# A minibinder against a SnoaL-like domain protein

## The starting interface

The starting design is a 76-residue helical minibinder directed at a SnoaL-like domain-containing protein.

Target sequence: MKAIEAVSDAKQRLQPLGAHMHFIIRSAAMAASILMLSLAGGAAMAASAQEEANRQTVLAFYEKGLNQKDADAALAYVGNRYVQHNPTAPDGPEGFRKFIGFLREKFPNSRSEIKRSFAEGDFVILHVHAVREPGTRGRAIVDIFKLENGKIVEHWDVVQDIPENPANGNTMF

Starting binder sequence: DEDDDDYSDSIREMIEEMQRELDEALEEDDDADVREILEILRSGGDYGALMRVMDIASDSDNDALVRIIGNFFWFI

Backbone model:
Amino acid sequence: MKAIEAVSDAKQRLQPLGAHMHFIIRSAAMAASILMLSLAGGAAMAASAQEEANRQTVLAFYEKGLNQKDADAALAYVGNRYVQHNPTAPDGPEGFRKFIGFLREKFPNSRSEIKRSFAEGDFVILHVHAVREPGTRGRAIVDIFKLENGKIVEHWDVVQDIPENPANGNTMF
Amino acid sequence: DEDDDDYSDSIREMIEEMQRELDEALEEDDDADVREILEILRSGGDYGALMRVMDIASDSDNDALVRIIGNFFWFI
Repeated sequence: MKAIEAVSDAKQRLQPLGAHMHFIIRSAAMAASILMLSLAGGAAMAASAQEEANRQTVLAFYEKGLNQKDADAALAYVGNRYVQHNPTAPDGPEGFRKFIGFLREKFPNSRSEIKRSFAEGDFVILHVHAVREPGTRGRAIVDIFKLENGKIVEHWDVVQDIPENPANGNTMF
Repeated sequence: DEDDDDYSDSIREMIEEMQRELDEALEEDDDADVREILEILRSGGDYGALMRVMDIASDSDNDALVRIIGNFFWFI
């Protein structure tokens, strides 16, 4: 009789330990899951903030260069390299500096209007109406920039003539 | 390098079209700056030649020449 009661008492004391261990394991798993979600949310917010900063950097570069014709001010947004994918221009900042100087001297009223801008990862894309002389049709441009450490390091573009008589009733913008 | 070949073709095509427009301009108005640019382009069709062309256009008083050259340069 007493030996049966002693075994029954030991089982009752061990059951709370089992339930306590399940609670601890479940609570630790919930805390780890909350921490992982918080870290992922913080990383996504930091990436989005960097994308917005990159977009603003490219907008400032474009305005200071193409519209204000201040090549030195624009080139402050360019990093330790400038890899050029436009097939008519070399790598580095010298091509840009010379072109902005030409615009300043001969086309001081030229304007580039940014119609749309997008940032995704390290890239910024611009859709631009570039006009050499006010009152002329100009060109439709898509510019792509890559940034590294918040500075421009690489550029692509596509430049298309704006026809006098398009096939539709819409602008290219 | 295959990418270098594509790059050279793009500059060559640009220079050939620029030469055609400048030849037409020279027939309309005999101009020393137009002749100098044509000589540069005949001598070599590299980036250095394009920079010299831009320098001459920057210093020129020939509005027709400046407009022609200005329509070929859209890079940044």

Binder helix 3 lies along the target helix carrying Lys98, Phe99 and Phe102, while helix 4 reaches target Lys106, Phe107, Arg132 and Glu133. The binder's N-terminal region and its Tyr47 rest on the target's Pro87–Pro90 loop. Its hydrophobic tail, Phe73 to Ile76, enters a pocket lined by target residues including Tyr62, Leu66, Phe96 and His155.

All structures and effects described here are computational predictions, with no experimental measurement behind them. Each trial is compared with the baseline, the best design up to that point.

## Helices 3 and 4 around target Phe102

Trial 1 makes the change I69Q in binder helix 4, which is expected to reduce affinity sharply. Ile69 only grazes target Phe102, yet with glutamine the complex cannot be modelled reliably. So small a contact hardly explains this; the isoleucine may instead support the binder's own fold.

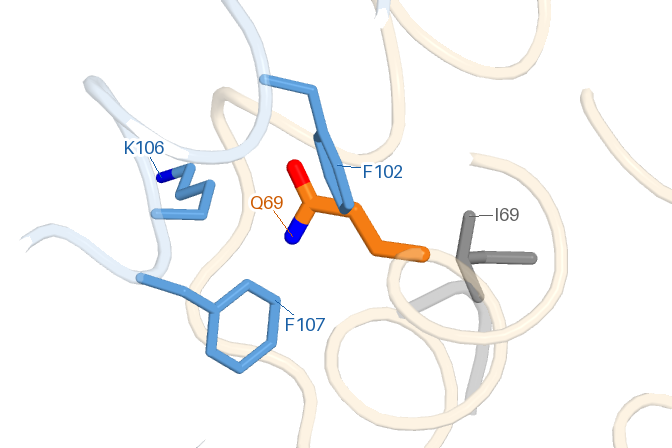
I69Q, overlaid on the baseline pose near target Phe102, Lys106 and Phe107, with the old side chain gray, the new one orange and target residues blue. Only one of the repeated predictions is pictured each time, with dashes for its possible hydrogen bonds; only those that persist from model to model count as bonds in the text.

In trial 2, A57Q in helix 3 is expected to cause a large loss of affinity. Binder Ala57 packs against target Phe102, whereas the glutamine variant has no dependable pose. A longer, polar side chain probably fits poorly where a methyl group meets the ring.

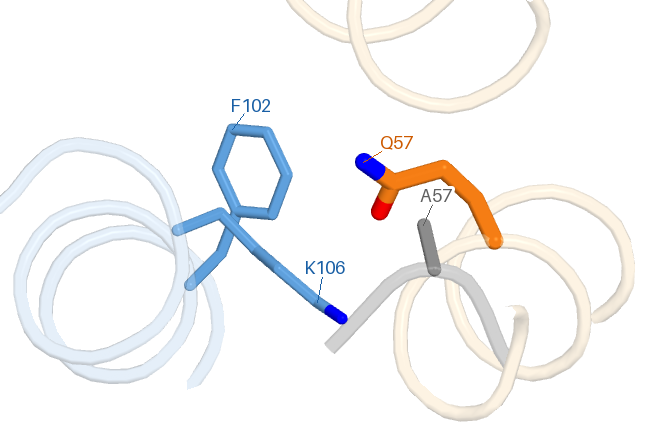
A57Q beside target Phe102 and Lys106.

Trial 3, S58T, is expected to enhance affinity. Ser58 in helix 3 merely brushes target Phe102, Glu105 and Lys106, but threonine packs against the first two, plausibly because its extra methyl group fills a small gap. Binder Trp74 also trades packing on target Arg132 for Leu66. This variant becomes the baseline.

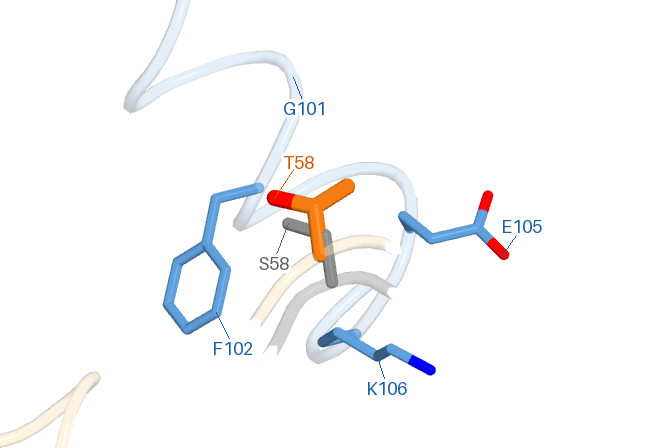
S58T with target Gly101, Phe102, Glu105 and Lys106.

With A57W, trial 4 is expected to reduce affinity greatly. Alanine's contact with target Phe102 again gives way to an unresolved pose. Since both a polar and an aromatic replacement have this effect, size is the likelier constraint.

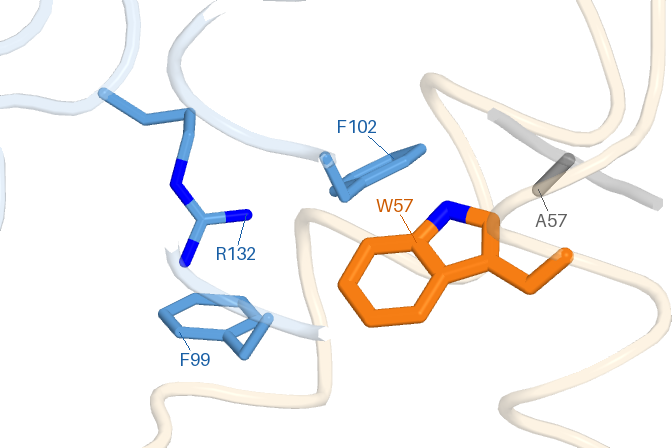
A57W among target Phe99, Phe102 and Arg132.

## The target's Pro87–Pro90 loop

Trial 5 combines Y7E, in the binder's N-terminal loop, with I11L in helix 1, and a steep fall in affinity is expected. In the baseline, Tyr7 lightly touches target Pro87 and Ile11 packs on Thr88. Neither replacement keeps a stable contact, and binder Met14 also leaves Thr88. Helix 1 appears to lose its seat on the loop, though either change could be responsible.

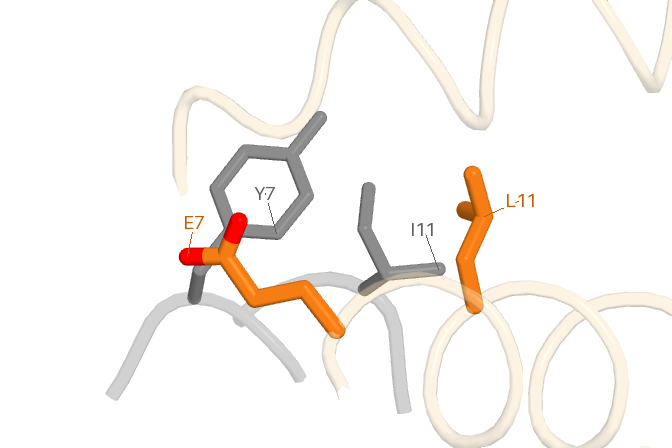
Y7E and I11L, with the old binder overlaid on the new pose and no target residue near enough to draw.

Trial 6 pairs Y47L in helix 3 with N71W in helix 4 and is expected to reduce affinity substantially. Binder Tyr47 packs on target Thr88, Ala89 and Pro90 and hydrogen-bonds to the backbone of Pro87 and Ala89. Leucine, lacking both ring and hydroxyl, only skims this loop. Trp71 keeps the backbone hydrogen bond to target Arg139 and adds packing on Arg139 and Asp161. Losing tyrosine is the more visible cost, but the two effects cannot be separated.

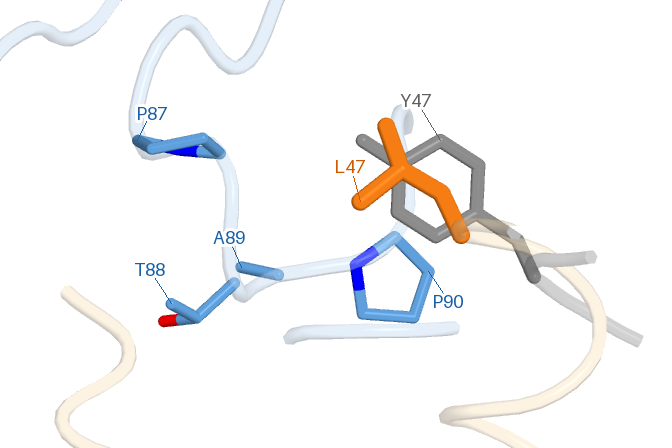
Y47L against target Pro87, Thr88, Ala89 and Pro90.

## The binder's tail and the target pocket

In trial 7, G70L and I76Y together are expected to lower affinity drastically. Binder Gly70, in helix 4, makes a backbone hydrogen bond to target Arg132. The terminal Ile76 packs on target Leu66, Phe96, Phe99 and His155, with backbone hydrogen bonds to Tyr82 and Gln84. The variant yields no trustworthy pose. Both changes add bulk, so crowding at either site is possible.

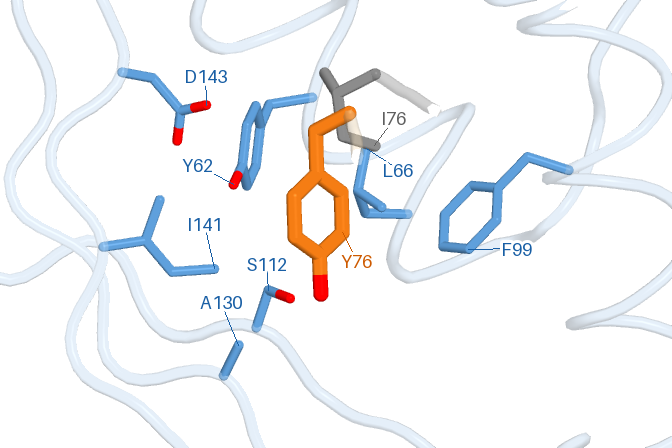
I76Y among target Tyr62, Leu66, Phe99, Ser112, Ala130, Ile141 and Asp143.

Trial 8 introduces I76E alone, with a large expected reduction in affinity. Glutamate gives up isoleucine's bonds to target Tyr82 and Gln84 and its packing on Phe96 and Phe99. It instead forms a salt bridge with Arg132 and hydrogen bonds to Tyr62, Ser112, His155 and Asp157. These may not repay the cost of burying a charge and rearranging the tail.

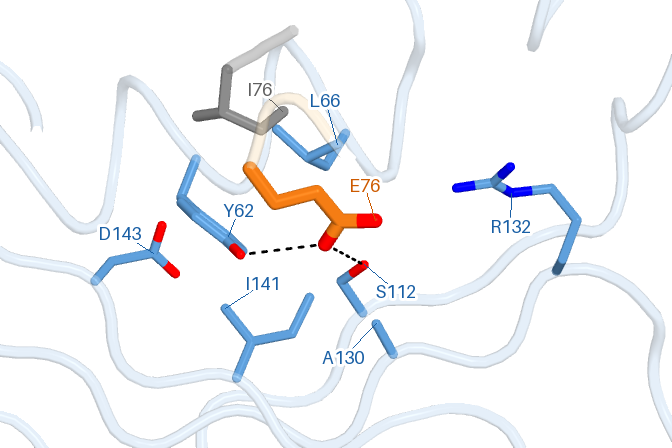
I76E with target Tyr62, Leu66, Ser112, Ala130, Arg132, Ile141 and Asp143.

I76L, in trial 9, is also expected to reduce affinity greatly. Leucine keeps the backbone bonds to target Tyr82 and Gln84 and, although it leaves Phe99, adds packing on Phe61, Tyr62 and Phe145. These local contacts do not explain the result. As with glutamate, binder Met14 loses target Thr88, suggesting that the shape of the terminal side chain influences how the whole binder sits.

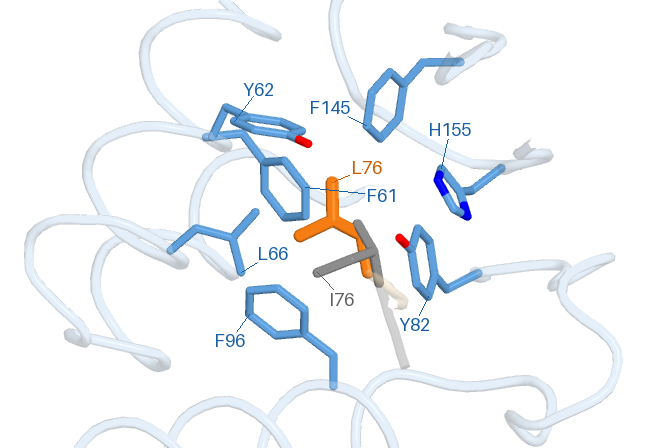
I76L among target Phe61, Tyr62, Leu66, Tyr82, Phe96, Phe145 and His155.

Trial 10 places F72P at the end of helix 4 and is expected to reduce affinity. Binder Phe72 has only marginal contact with target Thr88, as does proline with Thr88 and Arg139. With little lost at the interface, the cause may be proline's rigid backbone and missing amide hydrogen just ahead of the tail.

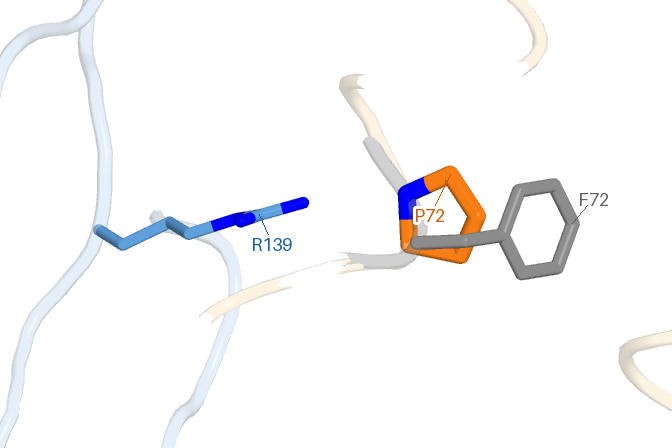
F72P near target Arg139.

For trial 11, S10E in helix 1 and F75D in the tail, a major drop in affinity is expected. Binder residue 10 loses its faint contact with target Pro87. Phe75 packs on target Thr88, Ala89, Pro90, Gly95 and Phe99, whereas aspartate lies by Leu66, Phe99 and Ile141 and forms a salt bridge with Arg132. The charge seems to redirect the tail, although S10E may contribute to the loss.

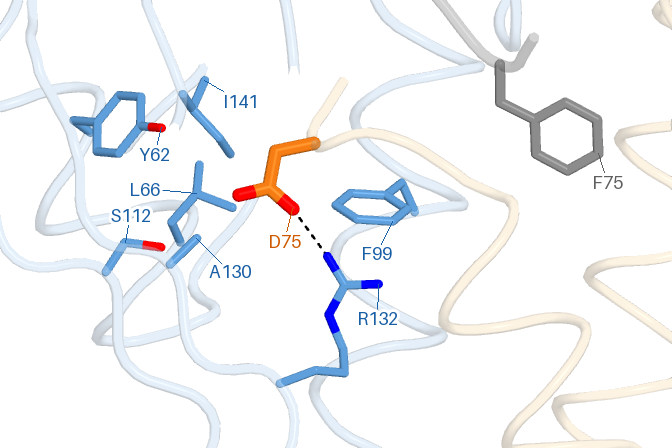
F75D, with the old binder overlaid on the new pose, near target Tyr62, Leu66, Phe99, Ser112, Ala130, Arg132 and Ile141.

Trial 12 joins A57N to F75R and is expected to reduce affinity severely. Binder Ala57 and Phe75 both make nonpolar contacts in the baseline, and the variant cannot be placed with confidence. Asparagine may crowd target Phe102, while arginine brings positive charge toward a pocket bordered by target Arg132. Either could suffice.

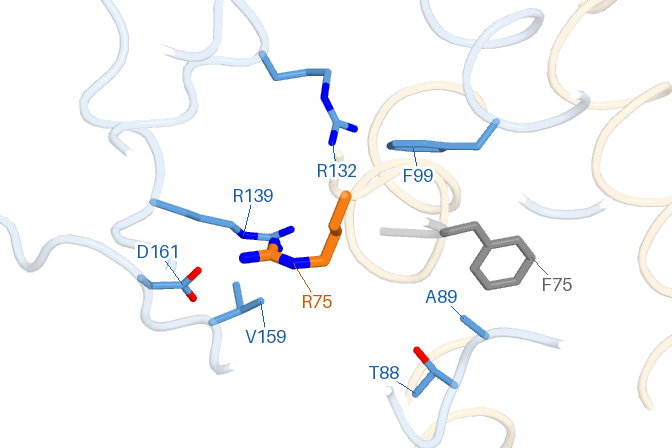
F75R, overlaid on the baseline pose, with target Thr88, Ala89, Phe99, Arg132, Arg139, Val159 and Asp161.

## Helix 3 and neighboring sites

In trial 13, M54Y is expected to bring a large decrease in affinity. Methionine and tyrosine both pack on target Lys98, Phe99 and Phe102. However, binder Met14 loses target Thr88, and Tyr47 loses its hydrogen bond to Pro87 and its packing on Ala89. The bulky ring may lever the binder away from that loop.

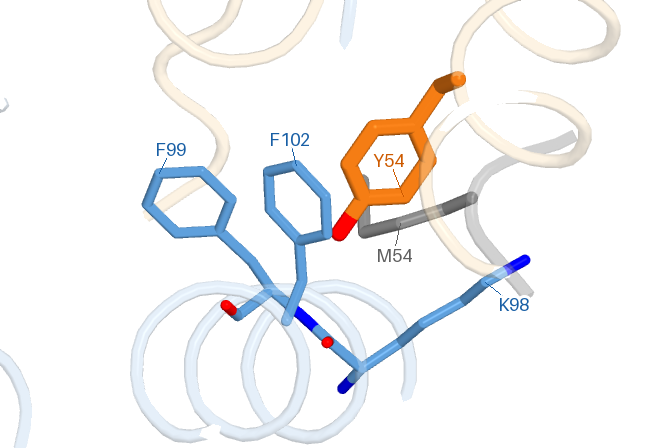
M54Y against target Lys98, Phe99 and Phe102.

Trial 14 combines M54L with F75I and is expected to enhance affinity. Leu54 retains methionine's three target partners. Ile75 keeps target Ala89, Gly95 and Phe99 while releasing Thr88 and Pro90. Meanwhile, binder Met51 shifts from target Glu94 and Gly95 to Ala89 and Pro90, and binder Ile11 gains Pro87. Compact aliphatic side chains may let the binder settle more closely, though neither change can be credited alone. Both join Thr58 in the new baseline.

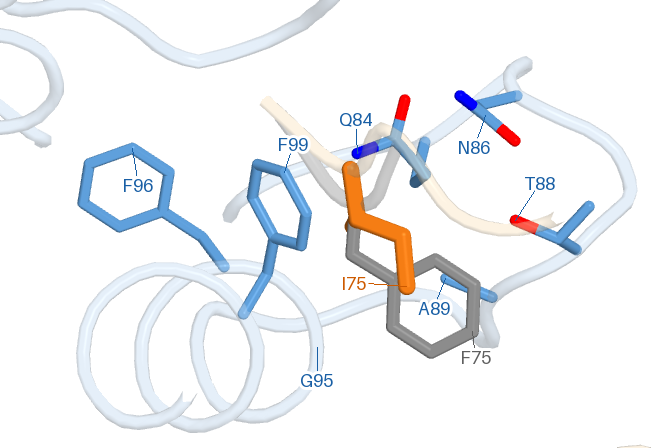
F75I with target Gln84, Asn86, Thr88, Ala89, Gly95, Phe96 and Phe99.

Trial 15, I37M with D59K, is expected to leave affinity essentially unchanged. Binder residue 37, in helix 2, has no lasting target contact in either form, and residue 59 only grazes target Lys106 whichever charge it carries. Both seem peripheral, and neither change is kept.

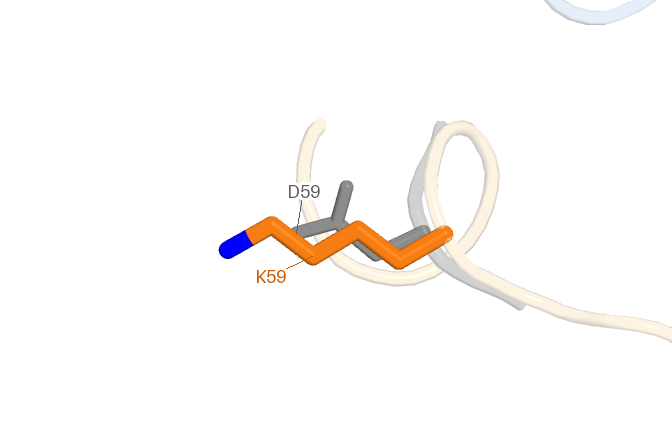
D59K, with no target residue within drawing distance.

In trial 16, Y47F and T58D are expected to reduce affinity. Phe47 retains tyrosine's packing on target Pro87, Thr88 and Pro90 and adds Ala89. Asp58 keeps target Phe102 and gains a backbone hydrogen bond to Lys106, but loses threonine's packing on Glu105. Repulsion from that glutamate is plausible, though the missing tyrosine hydroxyl could also matter.

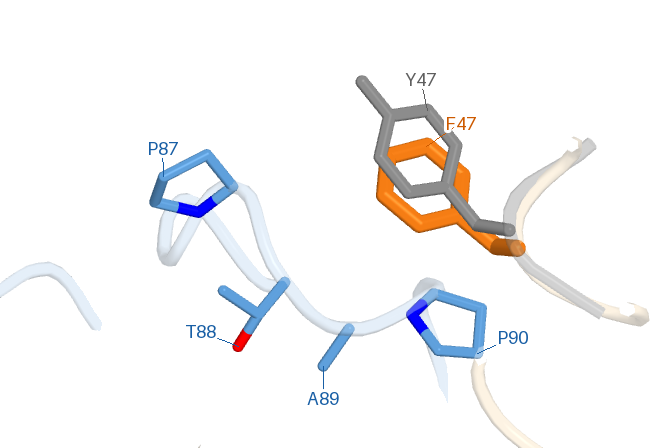
Y47F against target Pro87, Thr88, Ala89 and Pro90.

## What the target favors

The best design comes from trial 14 and carries M54L, S58T and F75I. Its interface is modelled with confidence, and its affinity is expected to be much higher than that of the starting design.

Final binder sequence: DEDDDDYSDSIREMIEEMQRELDEALEEDDDADVREILEILRSGGDYGALMRVLDIATDSDNDALVRIIGNFFWII

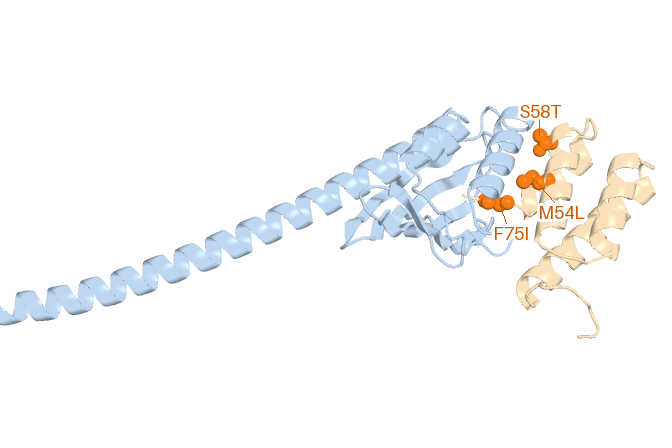
The final complex, with the target pale blue, the binder pale orange and the side chains changed from the start as orange spheres.

The predictions favor a close, largely nonpolar fit. Against the target's Lys98–Lys106 stretch, they prefer a medium aliphatic side chain at binder position 54, alanine at 57 and threonine at 58, with Asp55 forming a salt bridge to target Lys98. On the target's Pro87–Pro90 loop, they support keeping binder Ile11, Met14, Tyr47 and Met51. Every variant that loses the contact between Met14 and target Thr88 fares worse, though this may be a symptom of a shifted pose.

In the pocket, the favored tail has Trp74, a hydrophobic residue such as isoleucine at 75, and specifically isoleucine at 76, whose backbone bonds to target Tyr82, Gln84 and His155. The models argue against enlarging binder residue 57, placing tyrosine at 54, glutamine at 69 or proline at 72, and putting charged side chains in the tail, even when they can pair with target Arg132.